# Mutating a minibinder against serum amyloid A

A tryptophan on a helix of serum amyloid A protein from Pancrustacea offers its broad indole ring to a 68-residue minibinder. We follow that binder through a series of variants, comparing each with its parent, the best design up to that point. The structures are computed, and every change in binding is a prediction rather than a measurement.

Target sequence: MSQRAFVIIFLVWMMATLALSQNPCSAGKMWTNYNAMKAANCRNCDKYFHCQGNYEAVRNCRGILQVATATAISNLREWAQGNDTPDSAADQAANVYGRNGGNCAGRYLGAVNCKWNPRTKKCG

Starting binder: EPDLPPDVRAAYDAAMAVLVNPSTGATKDDKKELLDRLLERLEKRPGGKEYKEFFQKNVADALDAAYN

Structure prediction before any mutation:
């Protein structure tokens, strides 16, 4: 095997392993908030959960790859929901706001007529 | 292996990275639900039946292996 072929195969292997890597804490935060959104089934609240999941994944987790993990999971979810719609663009804005440390409760609860109460975990 | 458009290739790589890796807070069924949504979206594209079959064979098998 030539040196160029070895280098190419190694780089492909290395890129594949990096693409499969995630921060376990960050992934857990994203999935927990996604499942909380589904369980709450609360009108006008989806943006809060998108935002909060990304916030927690980045700010409440240590290690590396927190941002990359949150981005990969949120992008896959938006692709699955239809990433060519105005609602998807708004969901991605909420994802980014959360990843950047934004105040998710301030922007995506009462301000958007979402009646979710994060303290009591009740809609209403 | 079918020729995947760039956006479908990106979705495939993301699906392998996200759905196959174990994580706390997600069950196998949670990940299967998301995969099913992806497959529905793929099938609606022109030529999407081949993409759906490719994802099913490769992503679904990897997901099962990661949890079994």
């Amino acid at each position: 095997m030539s040196q160029r072929a070895f280098v190419i195969i190694f780089l492909v292997w290395m890129m594949a392993t990096l693409a499969l890597s995630q921060n376990p804490c960050s992934a857990g935060k994203m999935w927990t908030n996604y499942n909380a959104m589904k369980a709450a089934n609360c009108r006008n609240c989806d943006k809060y959960f998108h935002c909060q999941g990304n916030y927690e994944a980045v700010r409440n987790c240590r290690g590396i790859l927190q941002v990359a993990t949150a981005t990969a999971i949120s992008n896959l979810r938006e692709w699955a929901q239809g990433n060519d719609t105005p609602d998807s663009a708004a969901d991605q804005a909420a994802n980014v706001y959360g990843r950047n440390g934004g105040n998710c409760a301030g922007r995506y609860l009462g301000a958007v007529n979402c009646k979710w109460n994060p303290r009591t975990k009740k809609c209403g | 292996e079918p020729d995947l458009p760039p956006d479908v290739r990106a979705a495939y790589d993301a699906a392998m990275a996200v759905l196959v890796n174990p994580s706390t807070g997600a069950t196998k069924d949670d990940k299967k639900e998301l995969l099913d949504r992806l497959l529905e979206r793929l099938e609606k594209r022109p030529g999407g039946k081949e993409y759906k079959e490719f994802f099913q064979k490769n992503v679904a098998d990897a997901l099962d292996a990661a949890y079994n």

The tryptophan is target W79. Binder helix 1 lies against it and nearby target A72, I73 and L76. A binder loop then leads into helix 2, which runs from target W31 to A80.

## A11P and N21Y

The A11P, N21Y variant is predicted to bind more tightly than the starting design. In helix 1, proline keeps alanine's contact with target W79, which binder A10 and A14 now touch too. In the loop, asparagine's hydrogen bond to the target L20 backbone gives way to tyrosine's bonds to the backbone of target L18 and A19, with packing there and on Q22. Neither mutation can take sole credit, and both are carried forward.

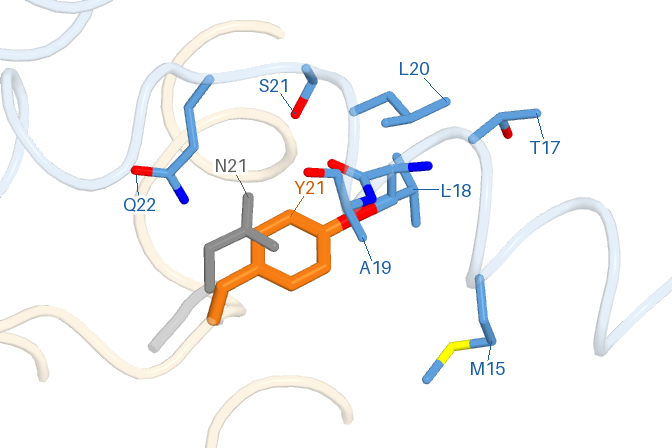
N21Y near target L18, A19, L20 and Q22, with the old side chain gray, the new one orange and target residues blue. Here and below, any dashes link polar atoms that lie close in one sampled model; some don't hold up in repeat predictions, and the text doesn't count them.

## G25M

If G25M goes ahead, the parent is expected to remain the better binder. Methionine keeps this loop position's backbone hydrogen bond to target N35 and adds packing against target G28, but binder D30 loses its own bond to N35. The loop may need glycine's flexibility, and G25 stays.

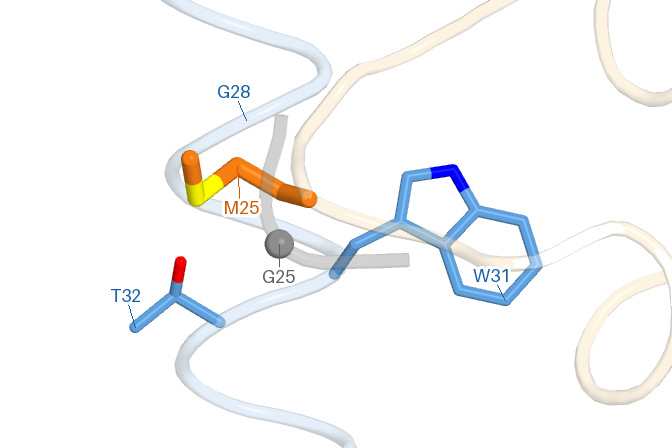
G25M beside target G28, W31 and T32.

## T24S

In the model, the T24S mutant looks like an improvement. Threonine and serine both merely graze target G28 and W31 from the loop, so the contacts do not explain why removing a methyl group helps. S24 joins the parent.

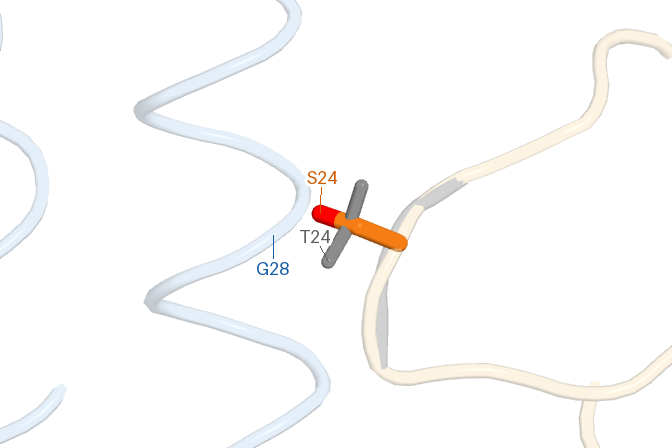
T24S beside target G28.

## K32L

The K32L variant has higher predicted affinity than its parent. Neither side chain makes a lasting target contact from this spot on helix 2, and binder L19 loses its packing against target W31. The interface offers no clear reason for the gain, though leucine might stabilize the binder's own helix. L32 is kept.

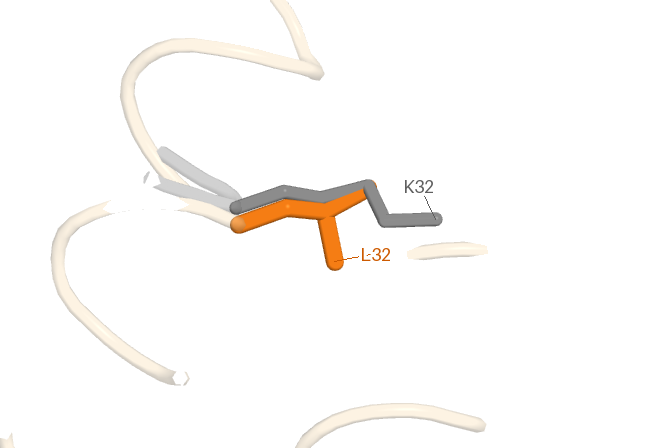
K32L, with no target residue close enough to draw.

## A17F

With A17F, the parent is predicted to remain the better binder by far. In helix 1, alanine makes a backbone hydrogen bond to target S21. Phenylalanine bonds to target Q22 instead and rests against S21, Q22 and A72. Meanwhile, binder Y21 loses its bond to target S21, and binder A14 leaves target A72. In this parent, the ring seems to gain contacts at its neighbors' expense.

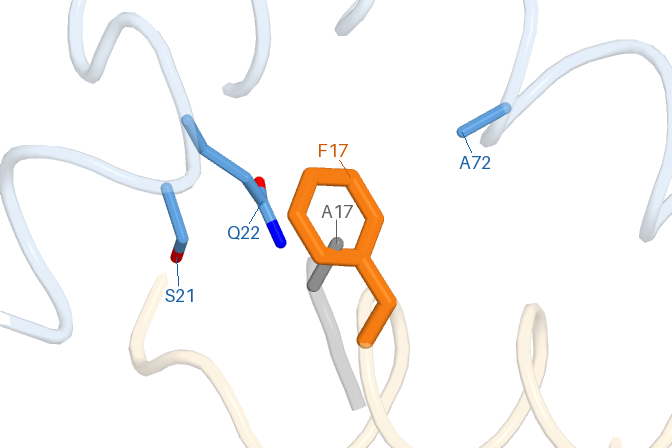
A17F among target S21, Q22 and A72.

## Y21D

The Y21D mutant looks like a large step backward in predicted binding. Tyrosine hydrogen-bonds to target S21 and lies against Q22, whereas the shorter aspartate hardly reaches Q22. Backbone bonds from binder A17 and G25 to the target also disappear, suggesting that nothing here makes up for the lost ring. The parent is unchanged.

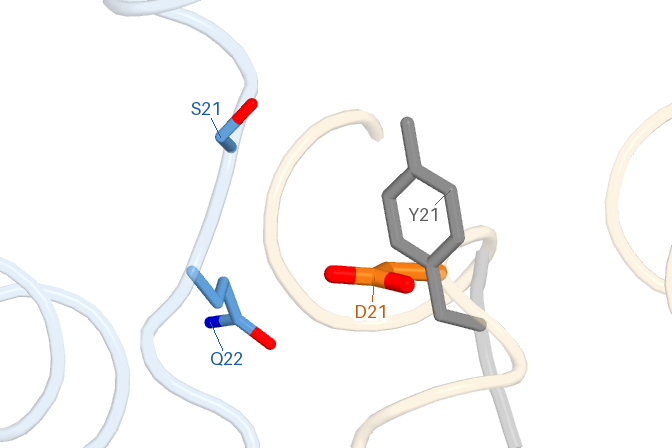
Y21D beside target S21 and Q22.

## V18L and L38M

The V18L, L38M variant is computed to bind far less tightly than the parent. In helix 1, valine touches target T69, A72 and I73; leucine trades T69 for Q22 and L76. In helix 2, methionine keeps the contacts with target L76, W79 and A80. The binder shifts and its A14 loses target A72 and L76, perhaps because longer side chains prop the surfaces apart.

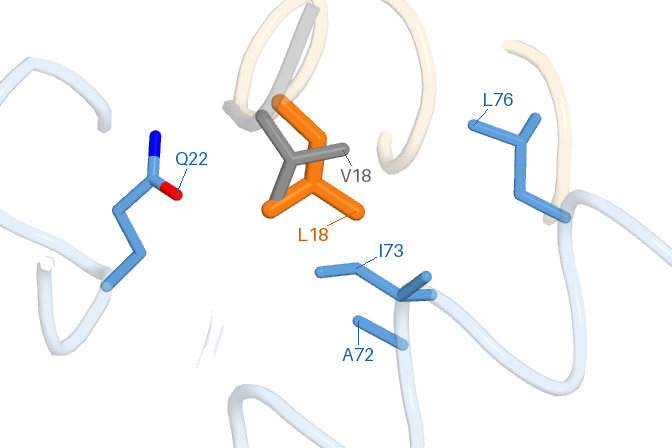
V18L near target Q22, A72, I73 and L76, with the old binder laid onto the new pose.

## P11L and S24T

If P11L and S24T go in together, the parent should stay far ahead in modelled affinity. Leucine still meets target W79, but binder A10 loses that ring and binder A14 loses target A72 and L76. Threonine, like serine, only skims the target, although restoring it undoes an earlier gain. Both mutations may contribute.

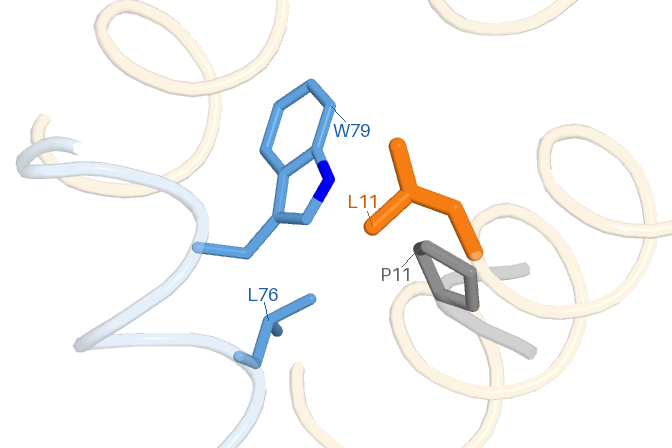
P11L beside target L76 and W79.

## Y21D and R41Q

By prediction, the Y21D, R41Q mutant is a major setback. Aspartate again gives up the hydrogen bond to target S21, while glutamine in helix 2 preserves arginine's contact with target A80. The binder also moves on the target. Since Y21D alone is very unfavorable in this parent, we learn little about R41Q.

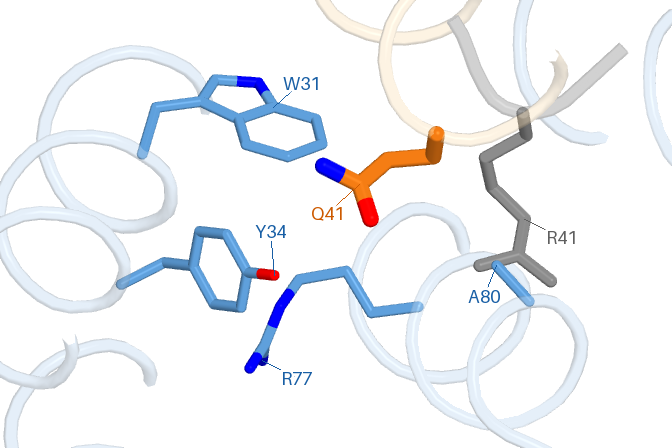
R41Q near target W31, Y34, R77 and A80, with the old binder laid onto the new pose.

## Y21D and A26F

The Y21D, A26F variant is predicted to bind much more weakly than the parent. In the parent's loop, Y21 engages target S21 and Q22, and A26 sits against target W31. The variant cannot be placed reliably, so its contacts are unknown. Phenylalanine might crowd W31, but Y21D is already costly by itself.

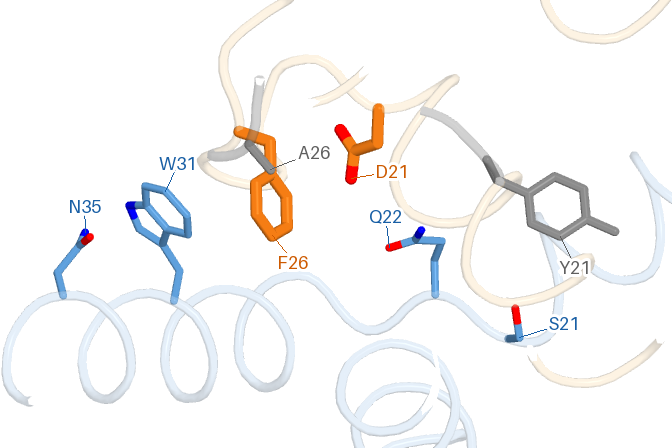
A26F and Y21D with target S21, Q22, W31 and N35.

## R37M and L38P

Introducing R37M and L38P leaves the parent with far better predicted binding. Binder R37 originally touches target A80, and binder L38 covers target L76, W79 and A80. No dependable arrangement emerges for the variant. Proline lacks a backbone amide hydrogen and may disrupt helix 2 here, though its effect cannot be separated from methionine's.

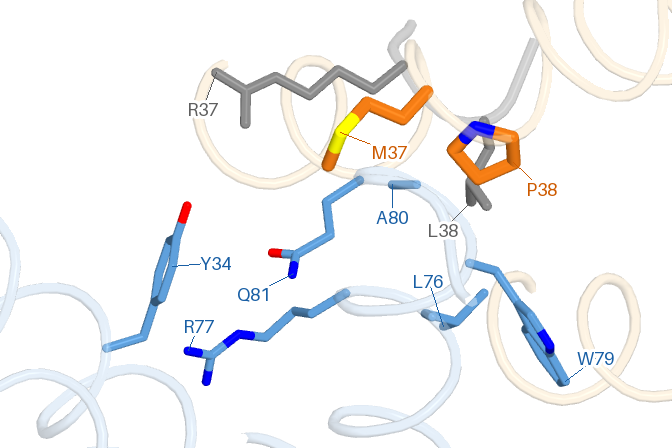
L38P and R37M near target L76, W79 and A80, with the variant laid onto the parent's pose.

## D30N and R41S

The D30N, R41S mutant looks like a steep decline in computed affinity. Asparagine retains aspartate's packing against target W31 and its hydrogen bond to N35. Further along helix 2, serine replaces arginine's packing against target A80 with a bond to the W79 backbone. Binder A17 and Y21 lose their bonds to target S21. Each mutation removes a charge, and either could be responsible.

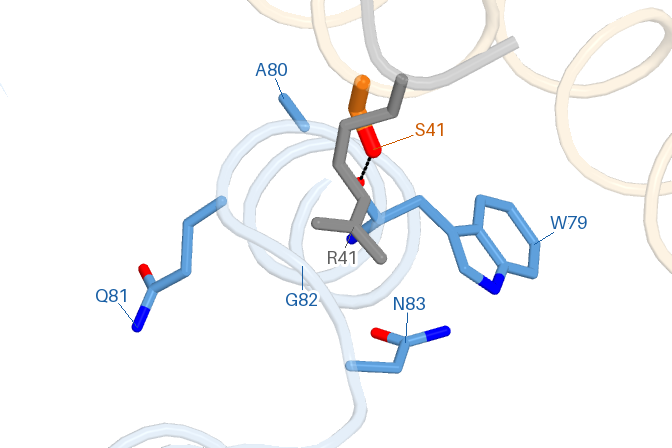
R41S beside target W79, A80, Q81 and G82.

## A14L and V18Y

The A14L, V18Y variant is expected to bind far less tightly than the parent. Binder A14 nestles against target A72, L76 and W79, and leucine loses L76 despite being larger. Tyrosine keeps valine's partners while adding target Q22 and a hydrogen bond to the S21 backbone. Binder A17 and Y21, however, lose their bonds to S21. These helix 1 positions may have little room to spare.

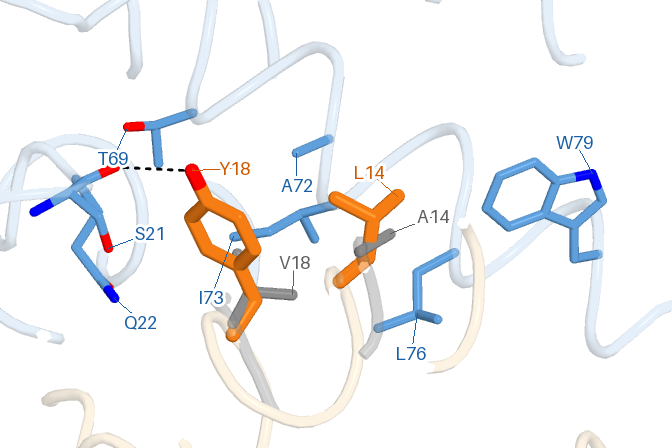
V18Y and A14L near target S21, Q22, A72, L76 and W79.

## A14V and L34Y

If A14V and L34Y go ahead, the parent keeps a wide lead in predicted binding. The mutations put a branched side chain where alanine meets target A72, L76 and W79, and a large ring where leucine fits among target W31, L76 and R77. Crowding is plausible, but the variant's placement is too uncertain to show it.

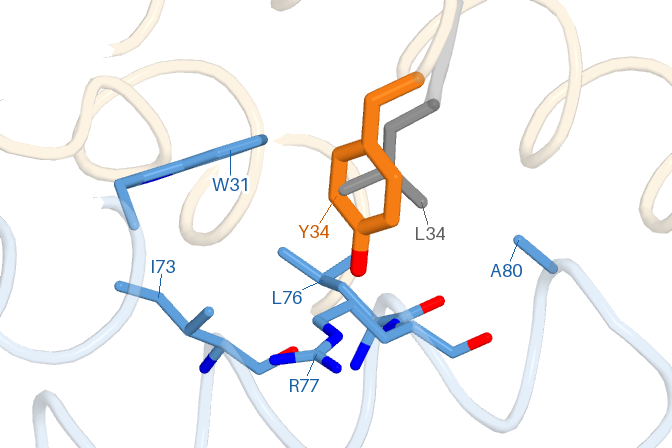
L34Y near target W31, L76 and R77, with the variant laid onto the parent's pose.

## P11G and R41Q

In the model, the P11G, R41Q mutant looks much worse than the parent. Glycine gives up most of proline's contact with target W79, and binder A10 and A14 lose packing too. Glutamine stays against target A80 and adds a hydrogen bond to its backbone. A loosened helix 1 is a reasonable explanation, although neither mutation is tested alone.

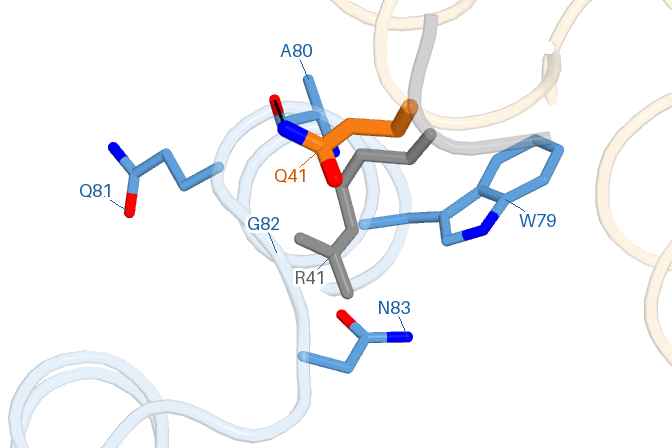
R41Q beside target W79, A80, Q81 and G82.

## A17F and Y21D

The A17F, Y21D variant is predicted to bind more tightly than the parent. Where alanine offers a backbone hydrogen bond, phenylalanine now spreads across target L20, S21, Q22, L65, A68 and A72. Aspartate lacks tyrosine's bond to target S21, but rests against Q22 and bonds to it through the backbone. Binder S23 gains a bond to target Q22 and packing against P24.

Each mutation alone is strongly unfavorable in this same parent, so the benefit depends on their pairing. Removing tyrosine may let the loop resettle and the new ring reach the nonpolar target L20, L65 and A68. Both are carried forward.

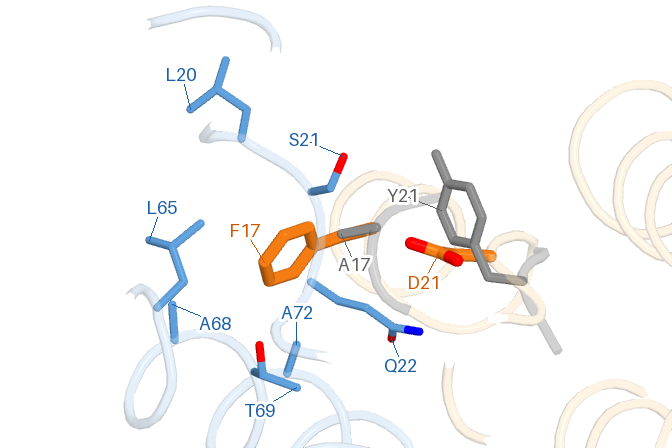
A17F and Y21D near target L20, Q22, L65, A68 and A72.

## V18Y

With V18Y, the new parent is expected to remain much the stronger binder. Valine touches target A72 and I73; tyrosine drops I73, reaches target Q22 and hydrogen-bonds to the S21 backbone. Binder F17 loses target Q22, L65 and A68, suggesting that the adjacent rings compete for space.

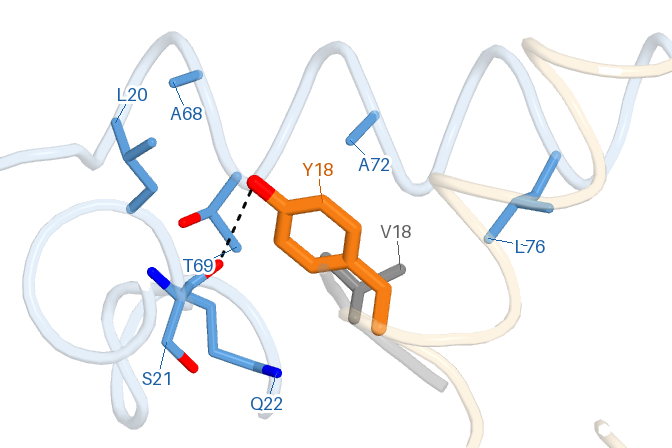
V18Y near target S21, Q22, A68 and A72.

## P11L

The P11L mutant looks like a large step backward in computed binding. Leucine touches target W79 as proline does, yet binder A10 again loses W79 and binder A14 loses target A72 and L76. This time the mutation stands alone, supporting the idea that its bulk displaces helix 1.

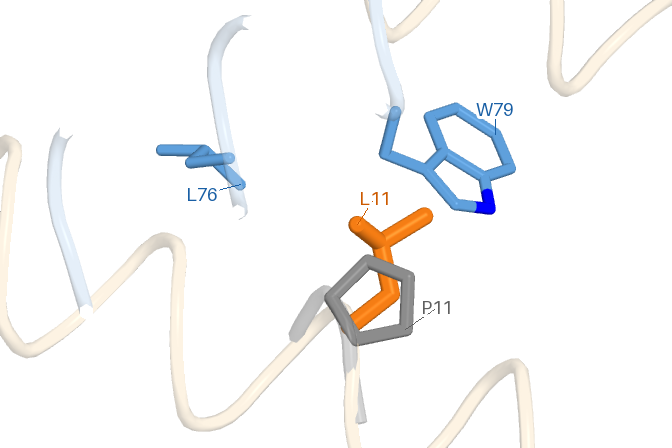
P11L beside target L76 and W79, with the old binder laid onto the new pose.

## F17V and R37F

The F17V, R37F variant is predicted to bind far more weakly than the parent. Valine keeps target L20 and Q22 but falls short of L65, A68 and A72. At binder position 37, phenylalanine only brushes target Y34 and A80, just as arginine does. The contacts point toward the lost ring at position 17, without isolating it as the cause. Neither mutation is kept.

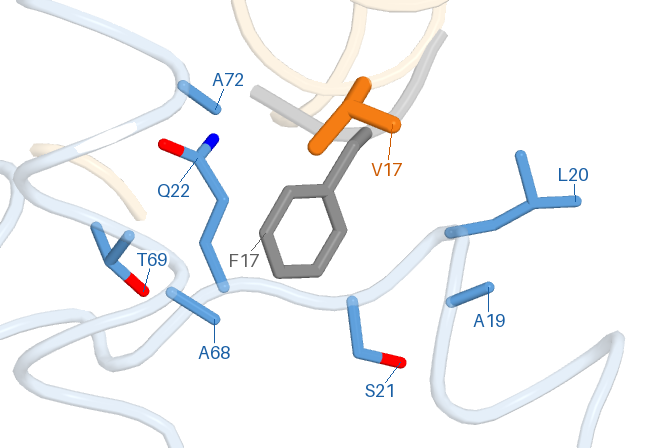
F17V near target L20, Q22, A68 and A72.

## The resulting design

The best design is the variant that adds A17F and Y21D together. Relative to the start it carries A11P, A17F, N21D, T24S and K32L. Its predicted binding is far better, and its interface is modelled with confidence.

Final binder: EPDLPPDVRAPYDAAMFVLVDPSSGATKDDKLELLDRLLERLEKRPGGKEYKEFFQKNVADALDAAYN

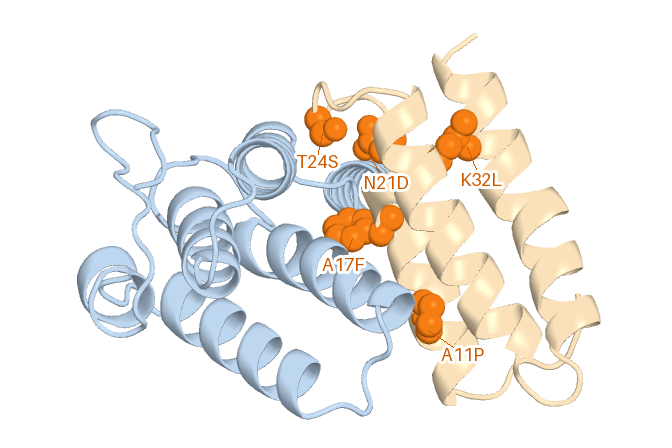
The final complex, with the target pale blue, the binder pale orange and side chains that differ from the start as orange spheres.

## What this target wants from a binder

The predictions favor compact, nonpolar side chains where helix 1 meets target A72, I73, L76 and W79: binder A10, P11, A14 and V18. An aromatic ring at binder position 17 can reach target L20, L65 and A68, but is favored with aspartate at binder position 21 and disfavored with tyrosine there. Elsewhere in the binder, serine is preferred to threonine at 24, glycine to methionine at 25, and leucine to lysine at 32.

The best model also surrounds target W31 with binder L19, A26, D30, K31 and L34, and sets binder L38 against target W79 and A80. Polar links border this packing: binder D30 to target N35, binder E33 to target K38, and binder R41 to the backbone of target A80 and Q81. None of these binder residues is mutated alone, so their individual requirements are less certain.

The predictions argue against extra bulk at binder positions 11 and 18. More tentatively, from paired mutations, they discourage glycine at 11, enlarging 14, 26 or 34, proline at 38, and removing the charges at 30 and 41. Above all, they favor side chains that fit without costing their neighbors contact with the target.